The starting design was an antibody Fv set against a helix-turn-helix domain-containing protein from Arcobacteraceae, covering a patch of helices and the loops between them. All structures and outcomes described here were computed, and although plausible, they have not been verified by experiment.

Target sequence: MNEQLIDKYLSDINELGFEKTLTLDSHDVAKIFRVETRTIVNWAKENIGPKCKKIGKSYLYTKRDVAQFLAQN

Starting design: VH: QVQLVQSGAEVKKPGSSVKVSCKASGGTSSLPAMHWVRQAPGQGLEYLGYINPVFGITNYNEKFKGRVTITADKSTSTAYMELSSLRSEDTAVYYCARDGLSGRYTALEYWGQGTMVTVSS VL: DVVMTQSPLSLPVTLGQPASISCRSSQSLVDSHGVNELYWFQQRPGQSPRRLIYKASNRDSGVPDRFSGSGSGTDFTLKISRVEAEDVGVYYCMQDYNAPLTFGQGTKLEIK

Folding the sequences together gives this model.
């Protein structure tokens, strides 16, 4: 895993307006990836995509886990 | 800062295909999506679709019914739009446009110079 | 698809006078964070479109302060406080709330 690439994606996520955000929901991740929210939700249901936790009705992500997923592709 | 440079004008016959390129330079992020928009002579802007360059995920305007294909080559920072089964109605200037990251994710911040595609018999 | 409707489609204006362009969407453009996904573009004769306003009311860098955007939900307005000769062109609103992205029909601004 390339830490420089992860840090670059973290910087990109923060530049999108998430600098002070601790956790992201599926809508946030969809914005970051420029895909429809249902794609992210379906990925979470199929246990693919960025690492997440289901809390209540929501899937929650850390910025770092999203950045790691971006760096793997 | 970001510049989008498109391939040159093309003249095509009905029933053929055209592939337009858009090379991005400047900027440091590979995250923003690349979009394609066209404009027929004297007409408004018409959206074709986008590609997410990280995942290669595309989204196409259904109006084109599978005639449009958008691809990207990360190694050259170049996106491509191919339109097949050309008709005279496809005569237009084709633009690439890229999302921006300055301060917030924002749509279509940067535009290419446009590529004129003329479809005539 | 979200339908974007501009009014007027043709806008002759006297130099130095204000101009106002309306854009209405077929559904609300407010996202889950309260942000309106509405954009304004200017296309001068023979040129590529240029973005003027992002997220309903924010001017892009290098856009003169005589341009302003306002509105929320389904009703949006682009205003030019004092029209200059260089403002001649076609203005488009666009939504990025739902795919596919859609544009208004365009408003052609001309000097009387």
């Amino acid at each position: 895993m390339n830490e420089q690439l992860i840090d670059k994606y973290l910087s990109d996520i923060n530049e999108l307006g998430f600098e002070k955000t601790l956790t992201l929901d599926s809508h946030d991740v969809a914005k970051i990836f420029r895909v429809e929210t249902r794609t992210i939700v379906n990925w979470a249901k199929e246990n693919i995509g960025p690492k997440c936790k289901k809390i209540g009705k929501s899937y929650l992500y850390t910025k770092r886990d999203v950045a790691q997923f971006l760096a793997q592709n | 800062q970001v510049q989008l440079v498109q391939s040159g004008a093309e003249v095509k016959k009905p029933g053929s295909s055209v592939k337009v390129s858009c090379k991005a330079s400047g900027g440091t992020s590979s995250l923003p999506a690349m979009h394609w928009v066209r404009q027929a002579p004297g007409q408004g802007l018409e959206y074709l679709g986008y590609i997410n360059p990280v995942f290669g995920i595309t989204n196409y305007n259904e109006k084109f019914k599978g005639r449009v294909t958008i691809t990207a080559d990360k190694s050259t920072s170049t996106a491509y739009m191919e339109l097949s089964s050309l008709r005279s109605e496809d005569t237009a200037v084709y633009y690439c446009a890229r999302d921006g990251l300055s301060g917030r994710y924002t749509a279509l911040e940067y535009w290419g110079q446009g590529t004129m595609v003329t479809v005539s018999s | 698809d979200v339908v974007m409707t501009q009014s007027p489609l043709s806008l002759p204006v006297t130099l130095g006078q204000p101009a106002s362009i309306s854009c209405r969407s077929s559904q609300s453009l407010v996202d889950s964070h309260g942000v309106n996904e509405l954009y304004w573009f200017q296309q001068r004769p023979g040129q590529s479109p240029r973005r003027l306003i992002y997220k309903a009311s924010n001017r892009d860098s290098g856009v003169p302060d005589r341009f302003s955007g306002s509105g929320s939900g389904t009703d949006f307005t682009l205003k030019i406080s004092r029209v200059e000769a260089e403002d001649v062109g076609v203005y488009y609103c666009m939504q990025d709330y739902n795919a596919p992205l859609t544009f208004g029909q365009g408003t052609k601004l001309e000097i009387k």

Residues are numbered sequentially along each chain, not by an antibody convention. The interface centred on target Arg34, which formed salt bridges with heavy Asp99 and light Asp96 and was surrounded by heavy Ala33, His35, Tyr50 and Tyr105. Nearby, light Glu37 paired with target Lys31. Heavy Phe55 lay against a mostly hydrophobic surface of target Phe33, Phe69, Leu70 and Asn73, while heavy Leu101 rested on target Glu15 and Leu16.

Trial 1, heavy Y105R in CDR-H3, ranked about the same as the starting design. The tyrosine had lain against target Leu16 and Arg34 and hydrogen-bonded to the latter. Arginine kept both neighbours, reached target Lys31 and made a main-chain hydrogen bond with Leu16. It also brought a positive charge close to Lys31 and Arg34, which may have offset the added contact. The starting design remained the current lead.

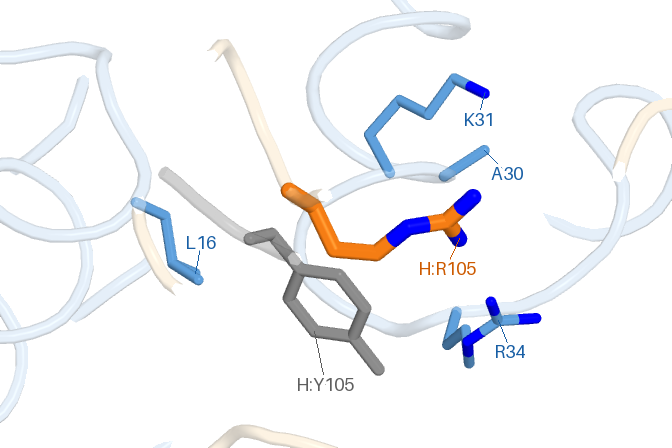
Heavy Y105R is shown with the old side chain in gray, the new one in orange, and target Leu16, Ala30, Lys31 and Arg34 in blue. Each close-up shows one of several predicted models, with close polar atoms joined by dashes; only those that persist from model to model count as bonds in the text.

In trial 2, heavy I57L in CDR-H2 left predicted affinity essentially unchanged. Isoleucine had contacted target Val35 and Trp43, whereas leucine only grazed Val35. Heavy Leu31 meanwhile picked up target Tyr9 and Asp12, perhaps in compensation. The swap was not kept.

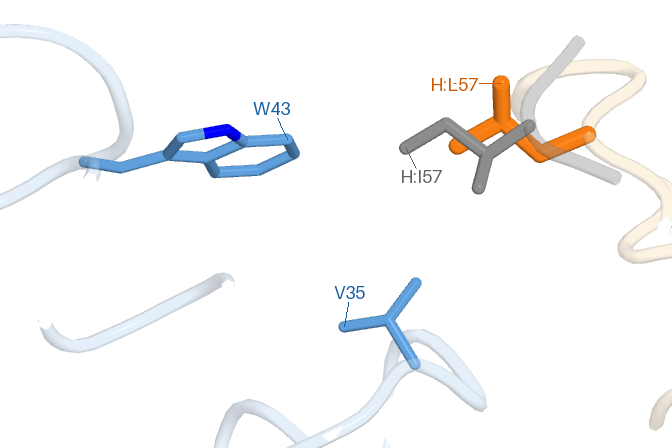
Heavy I57L is shown beside target Val35 and Trp43.

Trial 3 made heavy N52Q, also in CDR-H2, and the design ranked better. Asparagine had hydrogen-bonded to the backbone of target Phe33, while glutamine lay against both Phe33 and Arg34. Elsewhere, heavy Leu31 gained contact with target Asp12, and heavy Asn59 lost its hydrogen bond to target Glu36. The extra methylene probably let the side chain fit more closely while keeping a polar tip. This variant became the current lead.

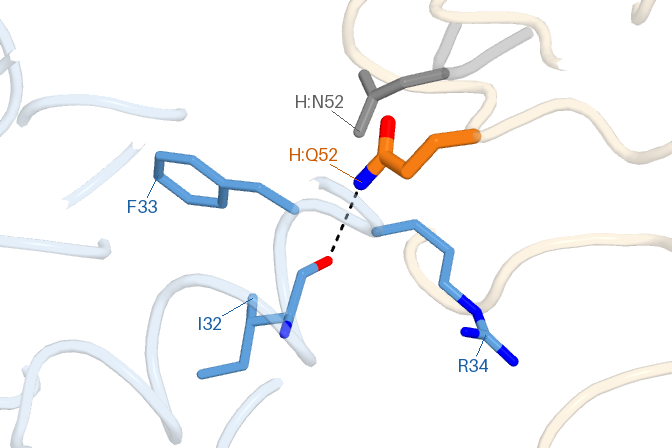
Heavy N52Q is shown with target Ile32, Phe33 and Arg34.

With heavy V54Y in trial 4, predicted affinity fell. This CDR-H2 valine had only skimmed target Tyr9 and Leu70. Tyrosine pressed against both, reached target Asn73 and hydrogen-bonded to the Leu70 backbone, but heavy Phe55 lost its own contact with Asn73. Adjacent aromatic rings may have crowded each other, though the contacts alone did not account for the decline. Valine was retained.

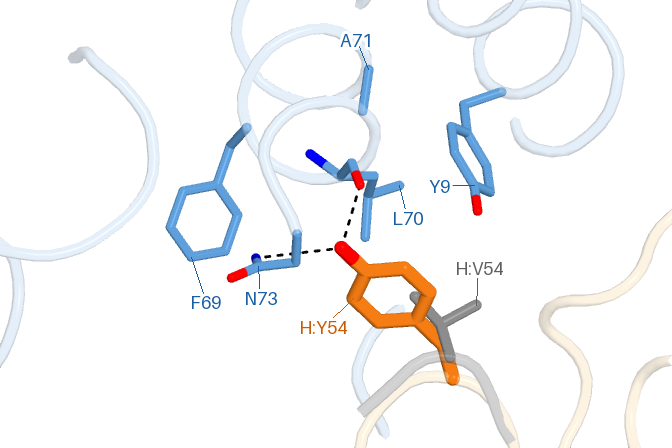
Heavy V54Y is shown among target Tyr9, Phe69, Leu70, Ala71 and Asn73.

Trial 5, heavy Q52L, ranked lower than the current lead. Glutamine had rested on target Phe33 and Arg34, but the leucine variant could not be placed reliably on the target, leaving no new contacts to compare. Since both amides had fared better, a polar group seemed preferable here, and glutamine stayed.

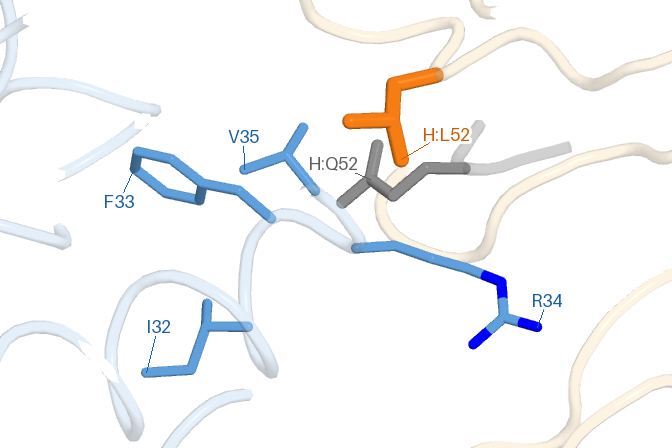
Heavy Q52L is shown near target Ile32, Phe33, Arg34 and Val35.

Trial 6 introduced light D96Y in CDR-L3, giving what was expected to be a much weaker binder. Aspartate had formed a salt bridge with target Arg34, which a bulky, neutral tyrosine cannot do. The variant's binding geometry was uncertain, so loss of the charge pair was only a likely explanation. The swap was discarded.

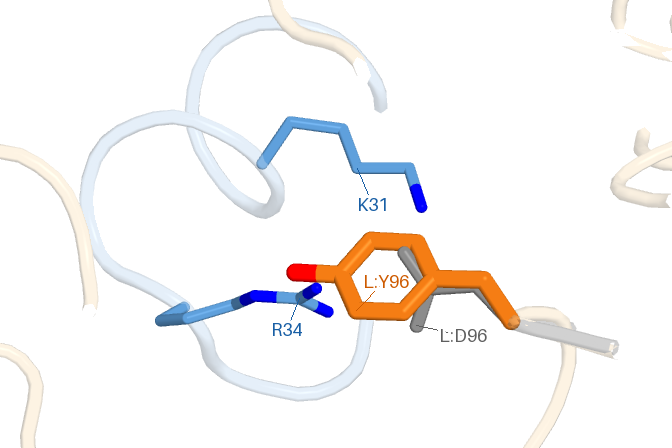
Light D96Y is shown laid onto the earlier design's pose, with target Lys31 and Arg34.

In trial 7, heavy F55L in CDR-H2 ranked far higher. Leucine touched the same target residues as phenylalanine: Phe33, Phe69, Leu70 and Asn73. The new contacts arose in CDR-H3, where heavy Arg104 hydrogen-bonded to target Thr21 and the backbone of target Gly17. A smaller hydrophobic side chain may have let the whole Fv settle more favourably while still covering the patch. The swap joined N52Q in the current lead.

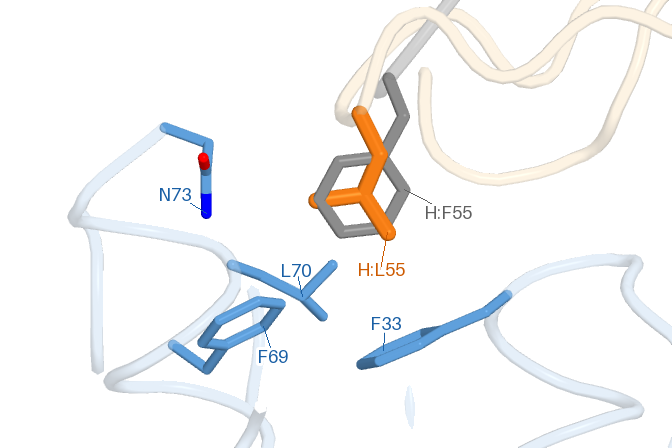
Heavy F55L is shown against target Phe33, Phe69, Leu70 and Asn73.

Trial 8 placed light E37Y in CDR-L1, and predicted affinity fell sharply. The glutamate's salt bridge to target Lys31 disappeared, and tyrosine found no stable partner on the target. Heavy Ser29, Gln52 and Arg104 also lost contacts with target Asp12, Phe33 and Thr21, respectively, suggesting that the charge pair helped position both chains. Glutamate was kept.

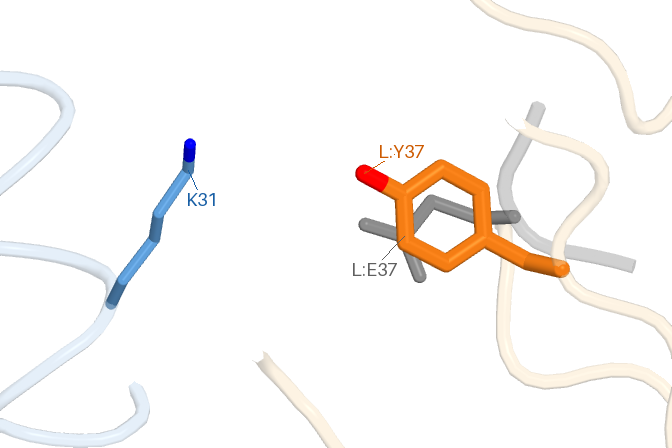
Light E37Y is shown next to target Lys31.

Light N98R in CDR-L3, the swap in trial 9, made no appreciable difference to the ranking. Asparagine had made no lasting contact, and arginine merely brushed target Glu36. The opposite charges formed no salt bridge, perhaps because the position was too peripheral. The current lead stood.

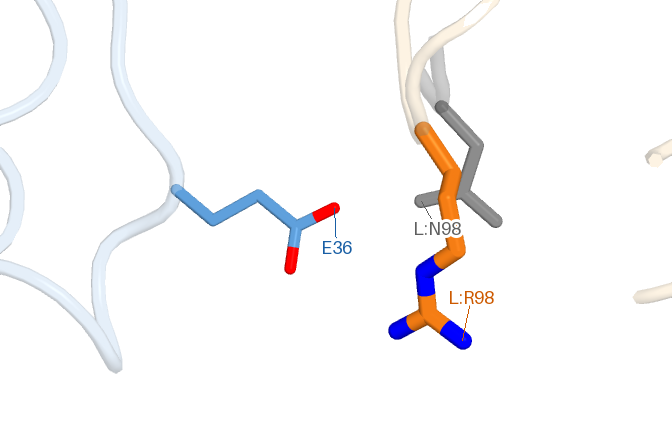
Light N98R is shown with target Glu36.

Trial 10, heavy T28H in CDR-H1, ranked level with the current lead. Threonine had been in marginal contact with target Asp12 and Glu15, and histidine leaned more fully on Glu15. Extra contact with a flexible, charged side chain was apparently worth little, and the swap was not carried forward.

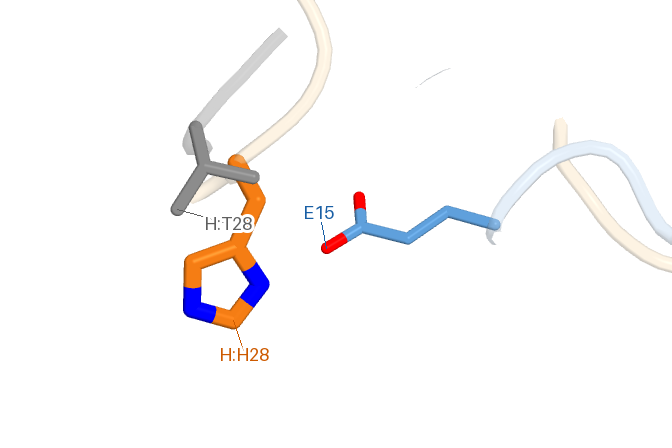
Heavy T28H is shown beside target Glu15.

In trial 11, heavy L101G in CDR-H3 raised predicted affinity. Leucine had rested on target Glu15 and Leu16, whereas glycine scarcely touched those residues or Gly17. However, heavy Leu31 and Tyr105 now reached target Ile32, and light Asp96 gained a salt bridge with target Lys31. Heavy Leu55 lost contact with target Phe69, and heavy Arg104 lost its bond to target Gly17. Removing the side chain plausibly gave the loop room or flexibility to bring other residues closer. The current lead now included this swap.

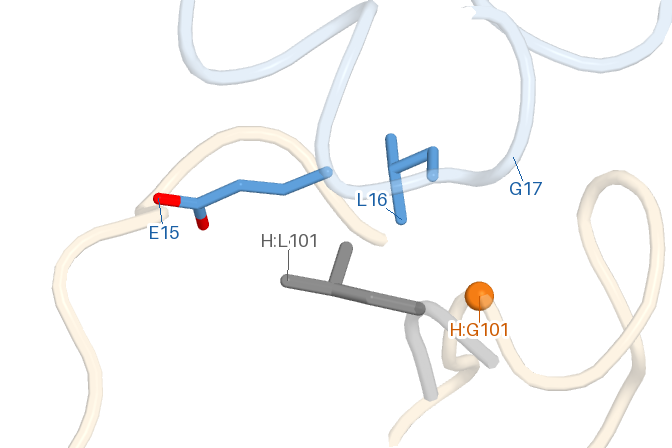
Heavy L101G is shown with target Glu15, Leu16 and Gly17.

Trial 12 made heavy Y105F, and predicted affinity held steady. In the current lead, tyrosine contacted target Leu16, Phe18, Lys31, Ile32 and Arg34, with a main-chain hydrogen bond to Leu16. Phenylalanine preserved all of this except the Ile32 contact, implying that the hydroxyl contributed little. Tyrosine stayed in place.

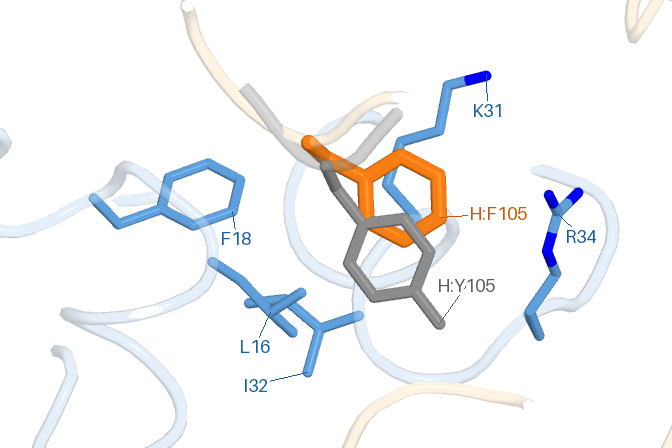
Heavy Y105F is shown among target Leu16, Phe18, Lys31, Ile32 and Arg34.

Heavy Q52I, in trial 13, ranked far worse. By this stage glutamine was hydrogen-bonded to the backbone of target Ile32. Isoleucine still lay against target Phe33 and Arg34 but could not supply that bond. Among other shifts, light Asp96 lost its salt bridge to target Lys31 and heavy Ile57 left target Val35. Together with the leucine result, this suggested that packing alone could not replace an amide beside the target backbone. The swap was dropped.

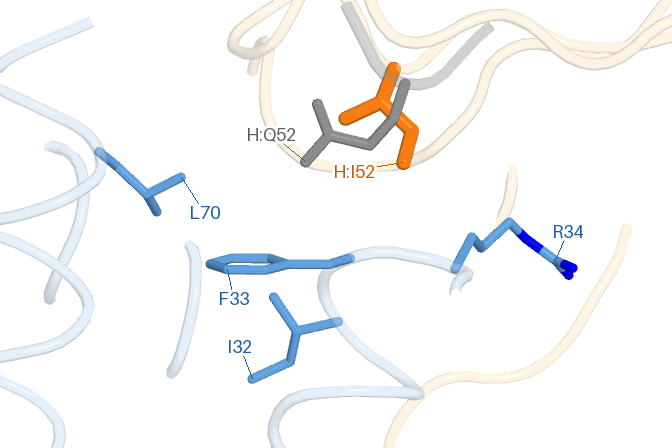
Heavy Q52I is shown with target Ile32, Phe33, Arg34 and Leu70.

Trial 14, heavy Y105I, was expected to bind about as well as the current lead. Isoleucine gave up the tyrosine's contact with target Arg34 but kept Leu16, Phe18, Lys31 and Ile32, along with the main-chain bond to Leu16. That bond needs no particular side chain, which may explain why arginine, phenylalanine and isoleucine were all tolerated. The swap was not adopted.

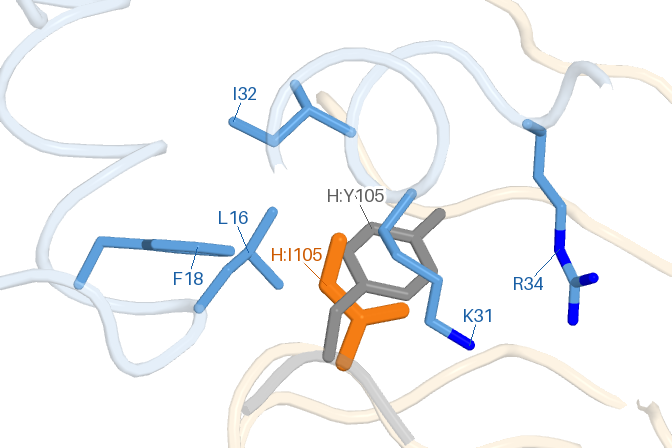
Heavy Y105I is shown against target Leu16, Phe18, Lys31, Ile32 and Arg34.

In trial 15, heavy P32T in CDR-H1 left the ranking about where it was. Proline had sat against target Leu16, which threonine hardly reached. Heavy Ser29 took up contact with Leu16, and both it and heavy Ser30 hydrogen-bonded to target Asp12, while heavy Thr28 lost its bond to target Glu15 and heavy Leu31 left target Ile32. These changes seemed to cancel, and proline was retained.

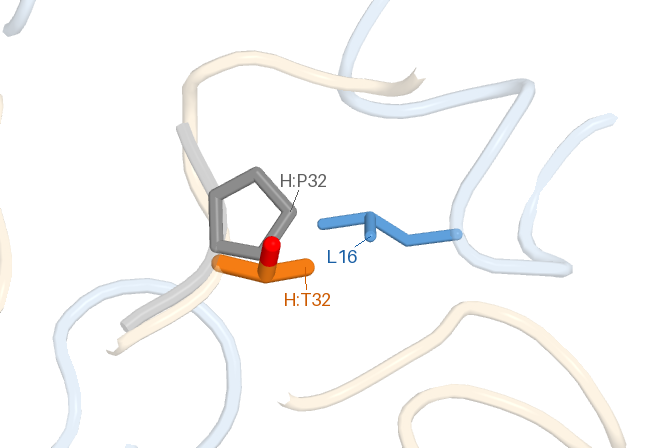
Heavy P32T is shown beside target Leu16.

The best design overall was that of trial 11, carrying heavy N52Q, F55L and L101G. It ranked far better than the starting design, and its interface was predicted with confidence.

Final design: VH: QVQLVQSGAEVKKPGSSVKVSCKASGGTSSLPAMHWVRQAPGQGLEYLGYIQPVLGITNYNEKFKGRVTITADKSTSTAYMELSSLRSEDTAVYYCARDGGSGRYTALEYWGQGTMVTVSS VL: DVVMTQSPLSLPVTLGQPASISCRSSQSLVDSHGVNELYWFQQRPGQSPRRLIYKASNRDSGVPDRFSGSGSGTDFTLKISRVEAEDVGVYYCMQDYNAPLTFGQGTKLEIK

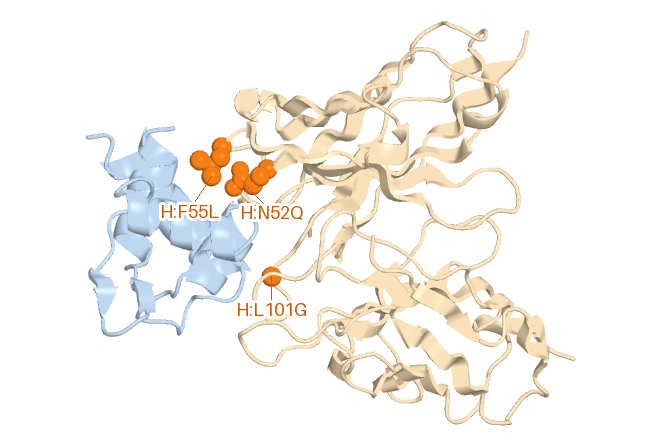
The whole final complex is shown with the target in pale blue, the binder in pale orange and the side chains that differ from the start as orange spheres.

Against this target, the predictions favour acidic side chains facing target Lys31 and Arg34, supplied by light Glu37, light Asp96 and heavy Asp99, although the last was never varied. They favour an amide at heavy 52, preferably glutamine, beside the backbone of target Ile32 and Phe33. Modest size is preferred around target Leu70, with valine at heavy 54 and leucine at heavy 55, and glycine is preferred to leucine at heavy 101, opposite target Glu15 and Leu16. Heavy 105 makes broad contact yet accepts varied large side chains, and the swaps tried at heavy 28, 32 and 57 and light 98 mattered little. The predictions argue against trading the light-chain acids for tyrosine, putting aliphatic residues at heavy 52, or placing aromatic rings at heavy 54 and 55.